Shaping a minibinder against a Pseudoalteromonas MarR regulator

The surface covered by this binder was a largely helical stretch of a MarR family transcriptional regulator from Pseudoalteromonas, where leucine, isoleucine, valine and phenylalanine side chains lay among glycines and polar residues. The starting minibinder, 93 residues long, met it with its second, third and fourth helices. Every complex described here was a computer model, so the binding outcomes were predictions too, with nothing measured.

Target sequence: MTLKKQIAELGGRSLSHESALFTIYNHPNETIDVLSKVLGLTHSGAVRLINTLEKEELVERRKSVKDARSVVLYVTDKGSQRVKRVLNSRETAPLKY

Starting binder: MFDKIAKTLEKLLKSGDGSFVREAFKIIKAVLREIAEDESLSEKEARKILSDFFSVLSKVYGKAAKRKKKGDPYRYAFNAFEEFFLSLAERNQ

In silico complex, binder last:
């Protein structure tokens, strides 16, 4: 079950799900159309992915300040914490003092 | 071990076209599937190969991001992939 199942899940849905979250975290205030292109998804695939992230409360839709007809994406506080948790293996704080 | 794959991915990501980004993901997924299905690999061997692959992917996306101007959405997406794959490499060490 272990490593091989983890690899299969990463190659399936998990790669797109996590990479989308990291992308929105690094560059918020972008439309779903832009994100579909940079993530290599169809538009409908991107919409479904964002709906899932929003249902999990990791991402939220907002109206664009520059164009109120446009919807843009932001990471929530919960989404930011999840990104930081994934990155914690790269952060080393000295245990002293 | 991943030199040819890295060069192929670098070429695909150079354009910044969404269809080429999608093709790069297909290659990444195929390599992952091949590692997962290789019955001859122990868990330790598979983790080492994965760590090396993810390190190569991190470098590939880092290079691709540097080719993009600040403000280009592809730059930030490629930096995000760079960081994501680096964290995966470290988890498998």
């Amino acid at each position: 079950m272990t490593l091989k199942k983890q690899i299969a899940e990463l190659g399936g849905r998990s790669l797109s799900h996590e990479s989308a979250l990291f992308t929105i975290y690094n560059h918020p205030n972008e439309t779903i159309d832009v994100l579909s292109k940079v993530l290599g998804l169809t538009h409908s695939g991107a919409v479904r992915l964002i709906n899932t992230l929003e249902k999990e409360e990791l991402v939220e839709r907002r109206k664009s300040v520059k164009d109120a007809r446009s919807v843009v994406l932001y990471v929530t506080d919960k989404g930011s914490q999840r990104v930081k948790r994934v990155l914690n293996s790269r952060e080393t704080a000295p245990l002293k003092y | 071990m991943f030199d040819k794959i890295a060069k192929t991915l670098e070429k695909l990501l150079k354009s910044g076209d969404g269809s080429f980004v999608r093709e790069a993901f297909k290659i990444i997924k195929a390599v992952l599937r091949e590692i997962a299905e290789d019955e001859s690999l122990s868990e330790k061997e598979a983790r080492k190969i994965l760590s090396d692959f993810f390190s190569v992917l991190s470098k590939v996306y880092g290079k691709a991001a540097k080719r993009k101007k600040k403000g280009d959405p592809y730059r930030y997406a490629f930096n995000a992939f760079e960081e994501f794959f680096l964290s995966l490499a470290e988890r498998n060490q």

At the outset, binder helices 2 and 3 covered the target's Leu3, Ile7 and Leu10, and helix 2 continued past Leu15 to Leu39 and Gly40. Helix 4 lay across the target's Phe22, His27 and Val38. A script chose the mutations, all in the binder, and applied each set to the incumbent, meaning the best design up to that point.

Design 1. L50K replaced a helix 3 leucine that rested against the target's Leu3 and Ile7. Computed binding went down sharply. The model could no longer place the binder with confidence, probably because a charged amine is costly to bury between aliphatic side chains. The starting design remained the incumbent.

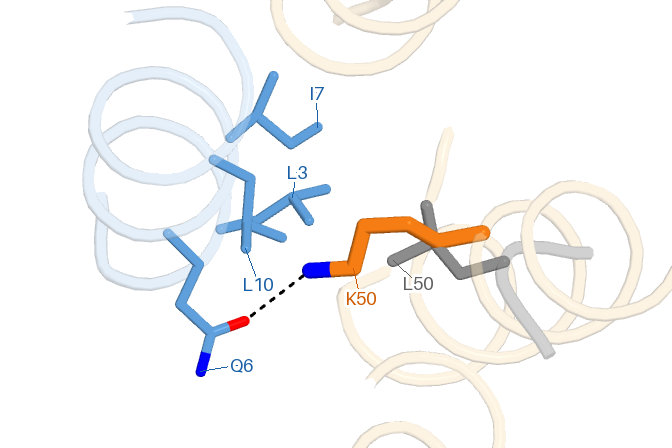
L50K near target Leu3, Gln6, Ile7 and Leu10, with the old side chain gray, the new one orange and target residues blue. In every panel, a dashed line is a polar contact in that particular model; the text goes by what most predictions agree on, which may be fewer bonds.

Design 2. K29F+N79E+F85K+L86I changed Lys29, which lay against target Gly11 and Leu15, and Phe85, which also met Leu15. Binder Asn79 only grazed target Asn26, and binder Leu86 had no lasting contact. Predicted binding was far weaker, with no reliable pose, and the set was dropped. Swapping an aromatic ring for a charge beside Leu15 was a plausible cause, though no mutation was tested separately.

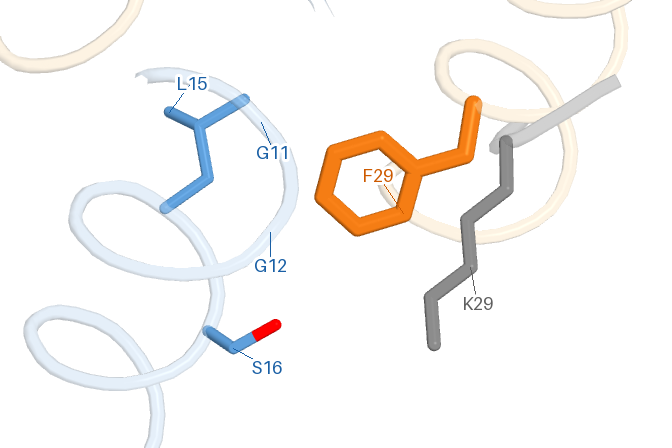
K29F with target Gly11, Gly12, Leu15 and Ser16.

Design 3. R22I+A77S altered Arg22, which hydrogen bonded to the backbone of target Gly40, and Ala77, which sat against target Val38. The pair brought a steep fall in computed binding and left the docking uncertain. Isoleucine has no side-chain donor for that bond, and serine puts a hydroxyl against a hydrophobic neighbor, so either could have hurt.

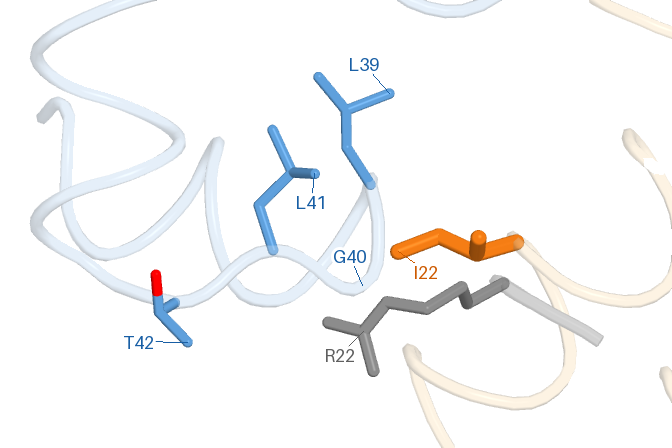
R22I beside target Leu39, Gly40, Leu41 and Thr42.

Design 4. R22F+L32F placed aromatic rings at Arg22, the partner of target Gly40, and at Leu32, which contacted target Ile7 and Leu10. Predicted binding came out much weaker, and no convincing complex formed. Phenylalanine could not supply arginine's hydrogen bond, and at position 32 its rigid ring may have crowded a space that fitted leucine.

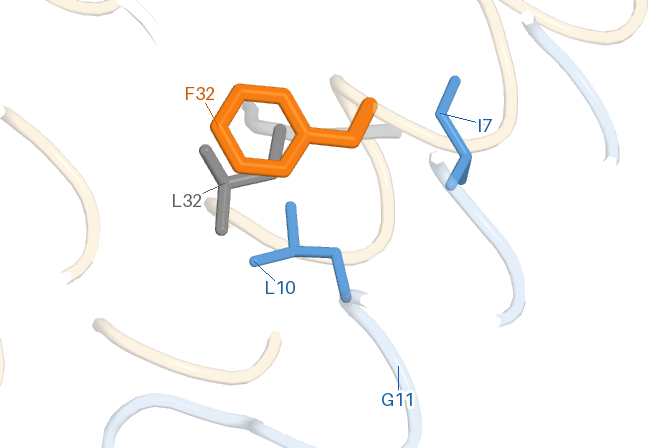
L32F among target Ile7, Leu10 and Gly11.

Design 5. Y76R+S87G changed Tyr76, which leaned on target His27, and Ser87, which brushed target Val86 and Ser89. Computed binding was essentially unchanged, so the incumbent stayed. Arg76 still lay against His27 and Gly87 still skimmed Val86, while the binder shifted and its Leu50 lost touch with target Leu3. Arginine's flat guanidinium group may have stood in for the tyrosine ring.

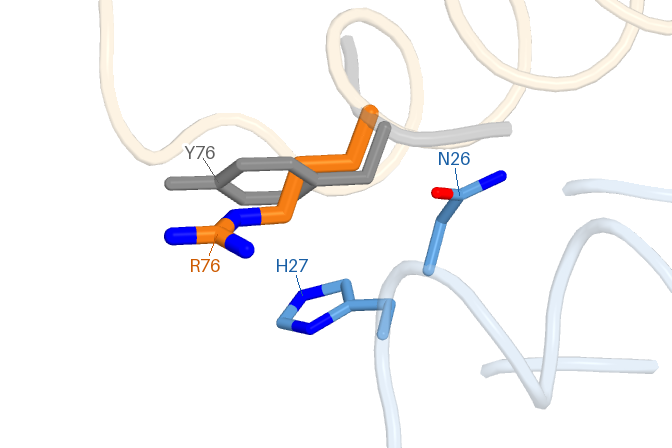
Y76R next to target Asn26 and His27.

Design 6. R22E+I35R+A77P+L88Y replaced Arg22 at target Gly40, Ile35 at the fringe of target Ile7, Ala77 at target Val38 and Leu88 at target Leu10. Computed binding dropped a long way, and the model found no dependable placement. Among several suspects, glutamate cannot normally donate a hydrogen bond to a backbone carbonyl, and proline could have distorted helix 4.

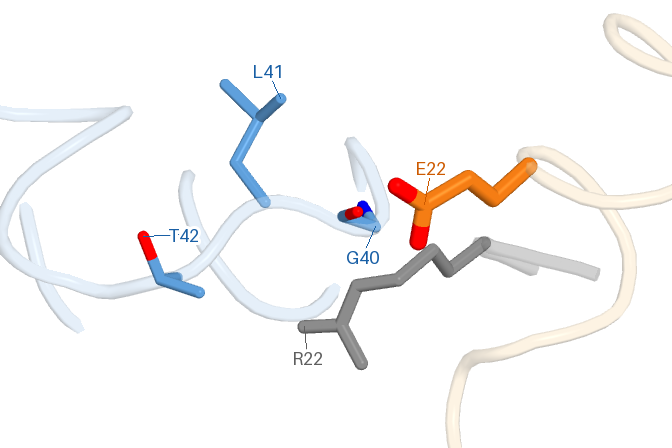
An overlay of R22E with target Gly40, Leu41 and Thr42.

Design 7. L32F+L50V enlarged Leu32, which touched target Ile7 and Leu10, and shortened Leu50, which touched target Leu3 and Ile7. The result was far weaker predicted binding without a trustworthy pose. Both replacements were hydrophobic, suggesting that shape mattered around Ile7 as well as greasiness. L32F had now appeared in two unsuccessful pairs, but never alone.

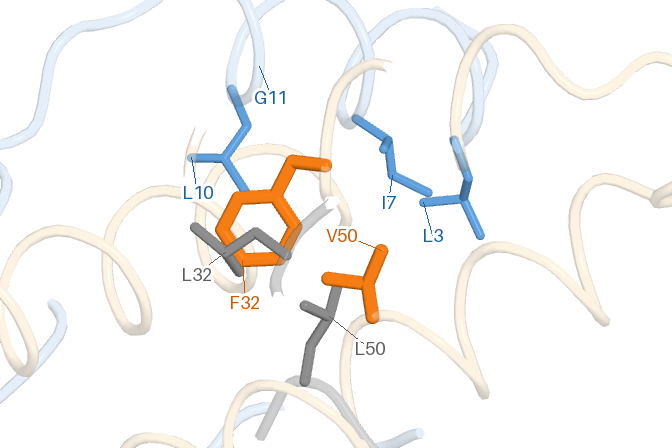
L32F+L50V around target Leu3, Ile7, Leu10 and Gly11.

Design 8. P73R exchanged the helix 4 proline that contacted target Val34. This alone sent computed binding down heavily, and the binder's position became uncertain. A compact, nonpolar ring probably suited the valine better than a long charged chain, and proline may also have helped set the start of the helix.

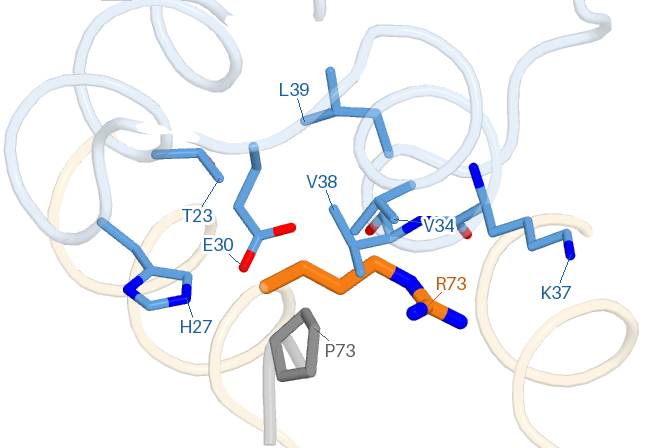
An overlay of P73R with target residues including His27, Glu30, Val34 and Val38.

Design 9. V21L+L50I+F54M+S87Q changed Val21 against target Leu39, Leu50 against target Leu3 and Ile7, and two residues with only glancing contacts, Phe54 near target Leu10 and Ser87 near target Val86 and Ser89. Predicted binding was much weaker, with no settled pose. Even conservative hydrophobic swaps can disturb a close fit, but the cause could not be singled out. The starting design was still the incumbent.

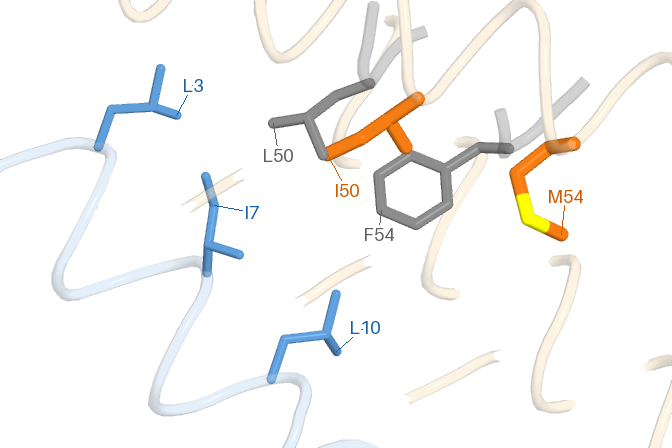
An overlay of L50I+F54M with target Leu3, Ile7 and Leu10.

Design 10. G18Q added a side chain in helix 2, where glycine had scarcely reached target Lys37 and Gly40. Computed binding went up greatly, and this became the incumbent. Gln18 hydrogen bonded to the backbone of target Ser36 and Leu41 and settled against Lys37 and Gly40. Its amide, both donor and acceptor, likely satisfied backbone groups left exposed where a target helix turned into a loop. Elsewhere, binder Leu32 gained target Gly11, binder Ser87 gained target Arg90, and the backbone of binder Asp38 bonded to target Lys4, although Leu50 lost target Leu3.

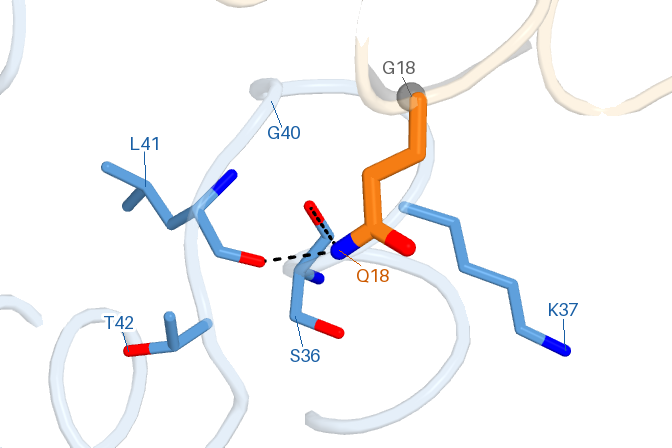
G18Q with target Ser36, Lys37, Gly40, Leu41 and Thr42.

Design 11. A46M, made on the incumbent carrying G18Q, lengthened a helix 3 alanine that lightly touched target Leu3 and Lys4. Predicted binding weakened greatly. Met46 found no steady partner and the binder shifted, separating its Ile28, Lys29 and Leu32 from target Leu15, Gly11 and Ile7, respectively. In this setting, the larger side chain seemed to be accommodated at the expense of helix 2.

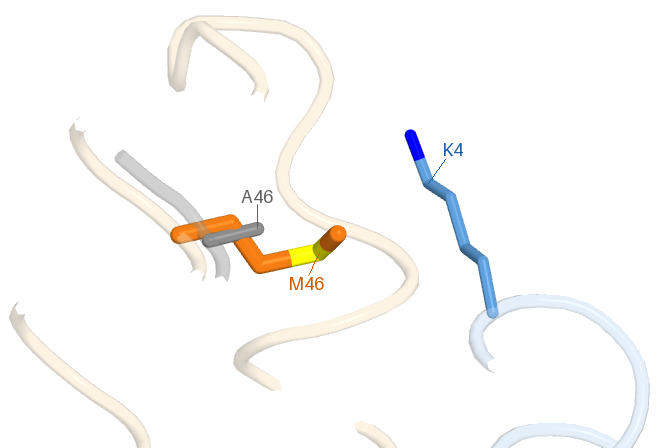
An overlay of A46M near target Lys4.

Design 12. V21T put a hydroxyl in place of a methyl group on Val21, which nestled against target Leu39 and Gly40. Down went computed binding, by a wide margin. Thr21 only skimmed target Val38, Leu39 and Gly40, while binder Ile28 lost target Leu15 and binder Ala80 lost target Asn26. Since threonine and valine are nearly the same shape, the added polarity was the likely problem.

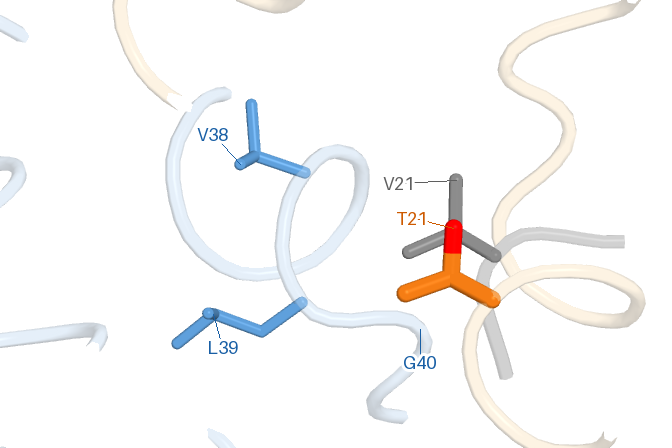
V21T facing target Val38, Leu39 and Gly40.

Design 13. E90Q neutralized the binder's Glu90, which lay against the target's Arg90. Predicted binding was far weaker, and the complex could not be modeled confidently. Lost attraction between opposite charges was a reasonable guess, although the contact alone hardly explained so large an effect.

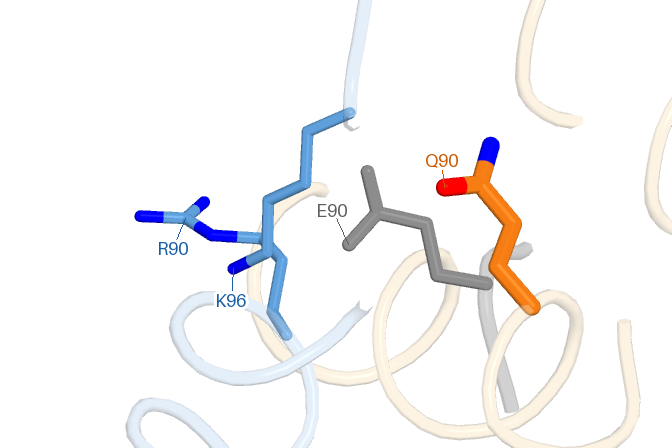
An overlay of E90Q with target Arg90 and Lys96.

Design 14. D38N+E43D+A46D+L50K changed Asp38, whose backbone bonded to target Lys4, along with Glu43 on target Leu3, Ala46 near Leu3 and Lys4, and Leu50 on target Ile7. Computed binding fell steeply. The binder took a different pose, in which positions 38, 43 and 46 had no stable contacts and Lys50 merely brushed target Met1 and Gln6. As in design 1, new charge probably sat badly against the Leu3 and Ile7 patch.

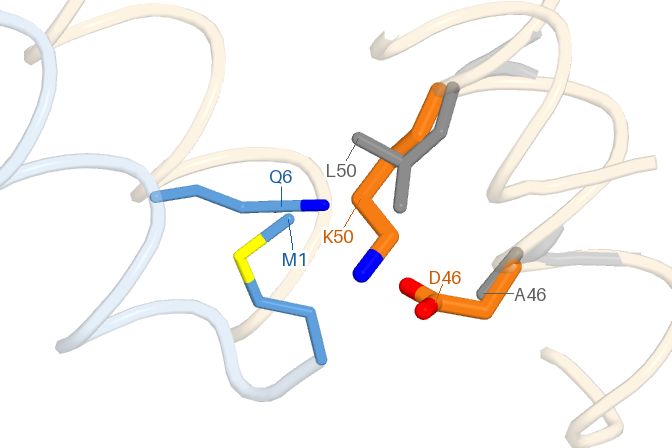
An overlay of L50K+A46D with target Met1 and Gln6.

Design 15. A46M+F84M put methionines at Ala46, on the edge of target Leu3 and Lys4, and at Phe84, which pressed against target Glu18 and Phe22. The pair gave much weaker predicted binding and no credible pose. Losing aromatic contact with Phe22 may have contributed, but A46M had already done harm by itself on this incumbent.

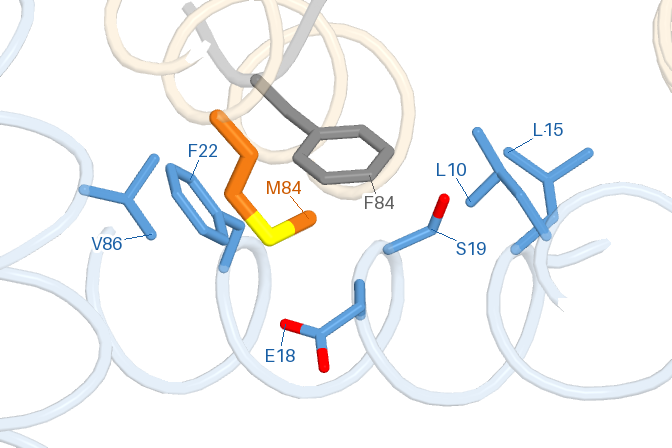
An overlay of F84M with target residues including Leu10, Leu15, Glu18 and Phe22.

Design 16. F25M replaced a helix 2 ring that, in this incumbent, made only light contact with target Leu15, Ser19 and Leu39. Computed binding went down drastically, leaving the placement unresolved. Such faint contacts did not account for the loss, though the rigid ring may have braced neighboring binder side chains. G18Q remained the only mutation carried forward.

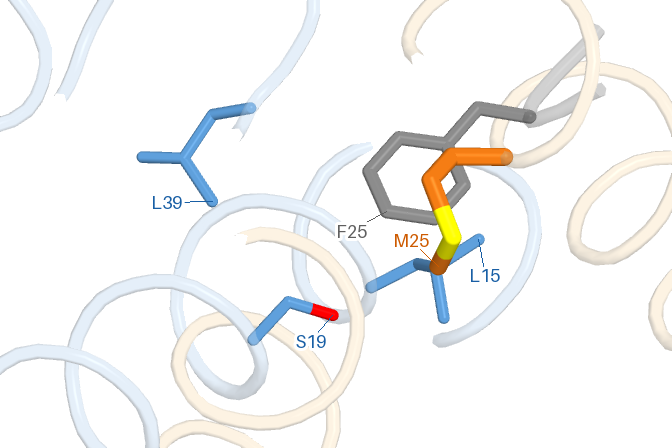
An overlay of F25M with target Leu15, Ser19 and Leu39.

Design 17. K29R+E34R+A80S+R91Q changed Lys29 on target Gly11 and Leu15, Glu34 with no regular partner, Ala80 on target Phe22, Thr23 and Asn26, and Arg91 at the margin of target Val86. Predicted binding was plainly stronger, and the whole set entered the incumbent. Arg29 kept the lysine's contacts and added hydrogen bonds to target Ser16 and the Gly12 backbone. Ser80 stayed on Phe22 and bonded to Asn26, as did binder Glu83. Arg34 still had no partner, and Gln91 remained marginal. Binder Leu50 regained target Leu3, while binder Leu86 lost target Arg90. The new hydrogen bonds likely helped, though no single mutation could be credited.

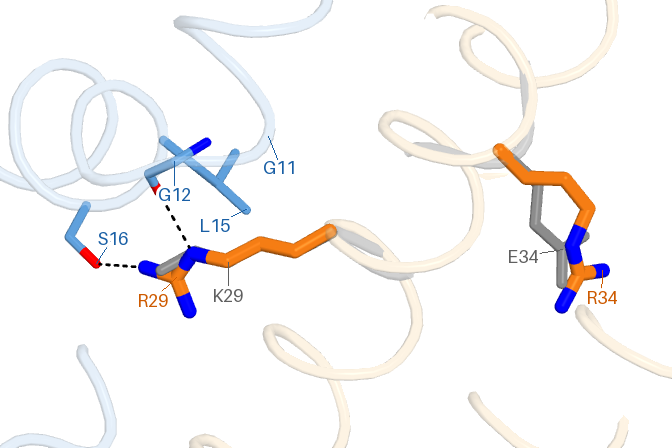
K29R+E34R, with target Gly11, Gly12, Leu15 and Ser16.

Design 18. A46M+S87A altered Ala46, which now just reached target Leu3, and Ser87, which rested on target Val86. Computed binding rose clearly, and both mutations were kept. Met46 lay against target Leu3 and Lys4, Ala87 met target Val86 and Leu87, and binder Glu83 gained target Phe22. Alanine plausibly suited its nonpolar neighbors and favored the helix. Given designs 11 and 15, room for methionine apparently depended on S87A or the mutations from design 17, and its own contribution was not isolated.

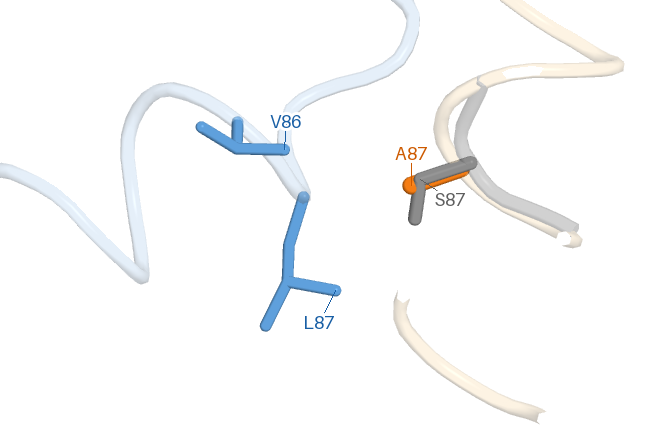
S87A beside target Val86 and Leu87.

The best design overall was design 18, carrying G18Q+K29R+E34R+A46M+A80S+S87A+R91Q. Its interface was modeled with confidence, and its predicted binding was far stronger than that of the start.

Final binder: MFDKIAKTLEKLLKSGDQSFVREAFKIIRAVLRRIAEDESLSEKEMRKILSDFFSVLSKVYGKAAKRKKKGDPYRYAFNSFEEFFLALAEQNQ

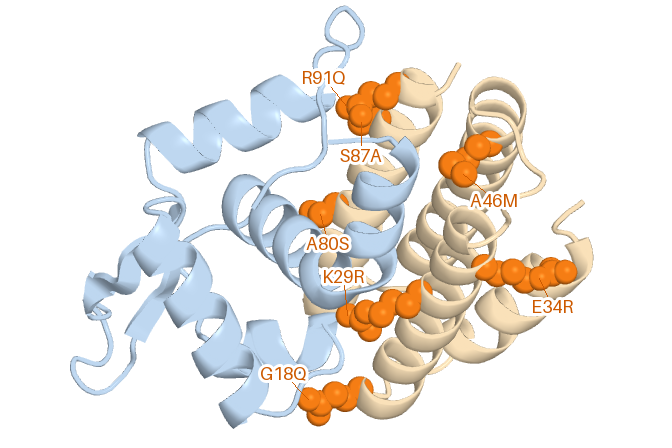
The final complex, with the target pale blue, the binder pale orange and side chains that differ from the start as orange spheres.

Taken together, the predictions favored close-fitting hydrophobic side chains on the target's nonpolar patches: binder Leu32 and Leu50 around target Ile7, Val21 against Leu39, Phe25 and Phe85 against Leu15, Phe84 against Phe22, and Pro73 and Ala77 against Val34 and Val38. Single mutations supported Val21, Phe25, Leu50 and Pro73, while the case for the others rested on contacts and combined changes.

Around those patches, the models favored polar side chains able to reach a hydrogen bond partner. The clearest was binder Gln18 at the backbone of target Ser36 and Leu41. Arg29 at target Gly12 and Ser16, and Ser80 at target Asn26, belonged to a favorable set. The predictions also favored keeping the acid at binder position 90 and, less directly, arginine at 22. They argued against charge at positions 50 and 73, a hydroxyl at 21 and methionine at 25, and they accepted methionine at 46 only alongside other changes.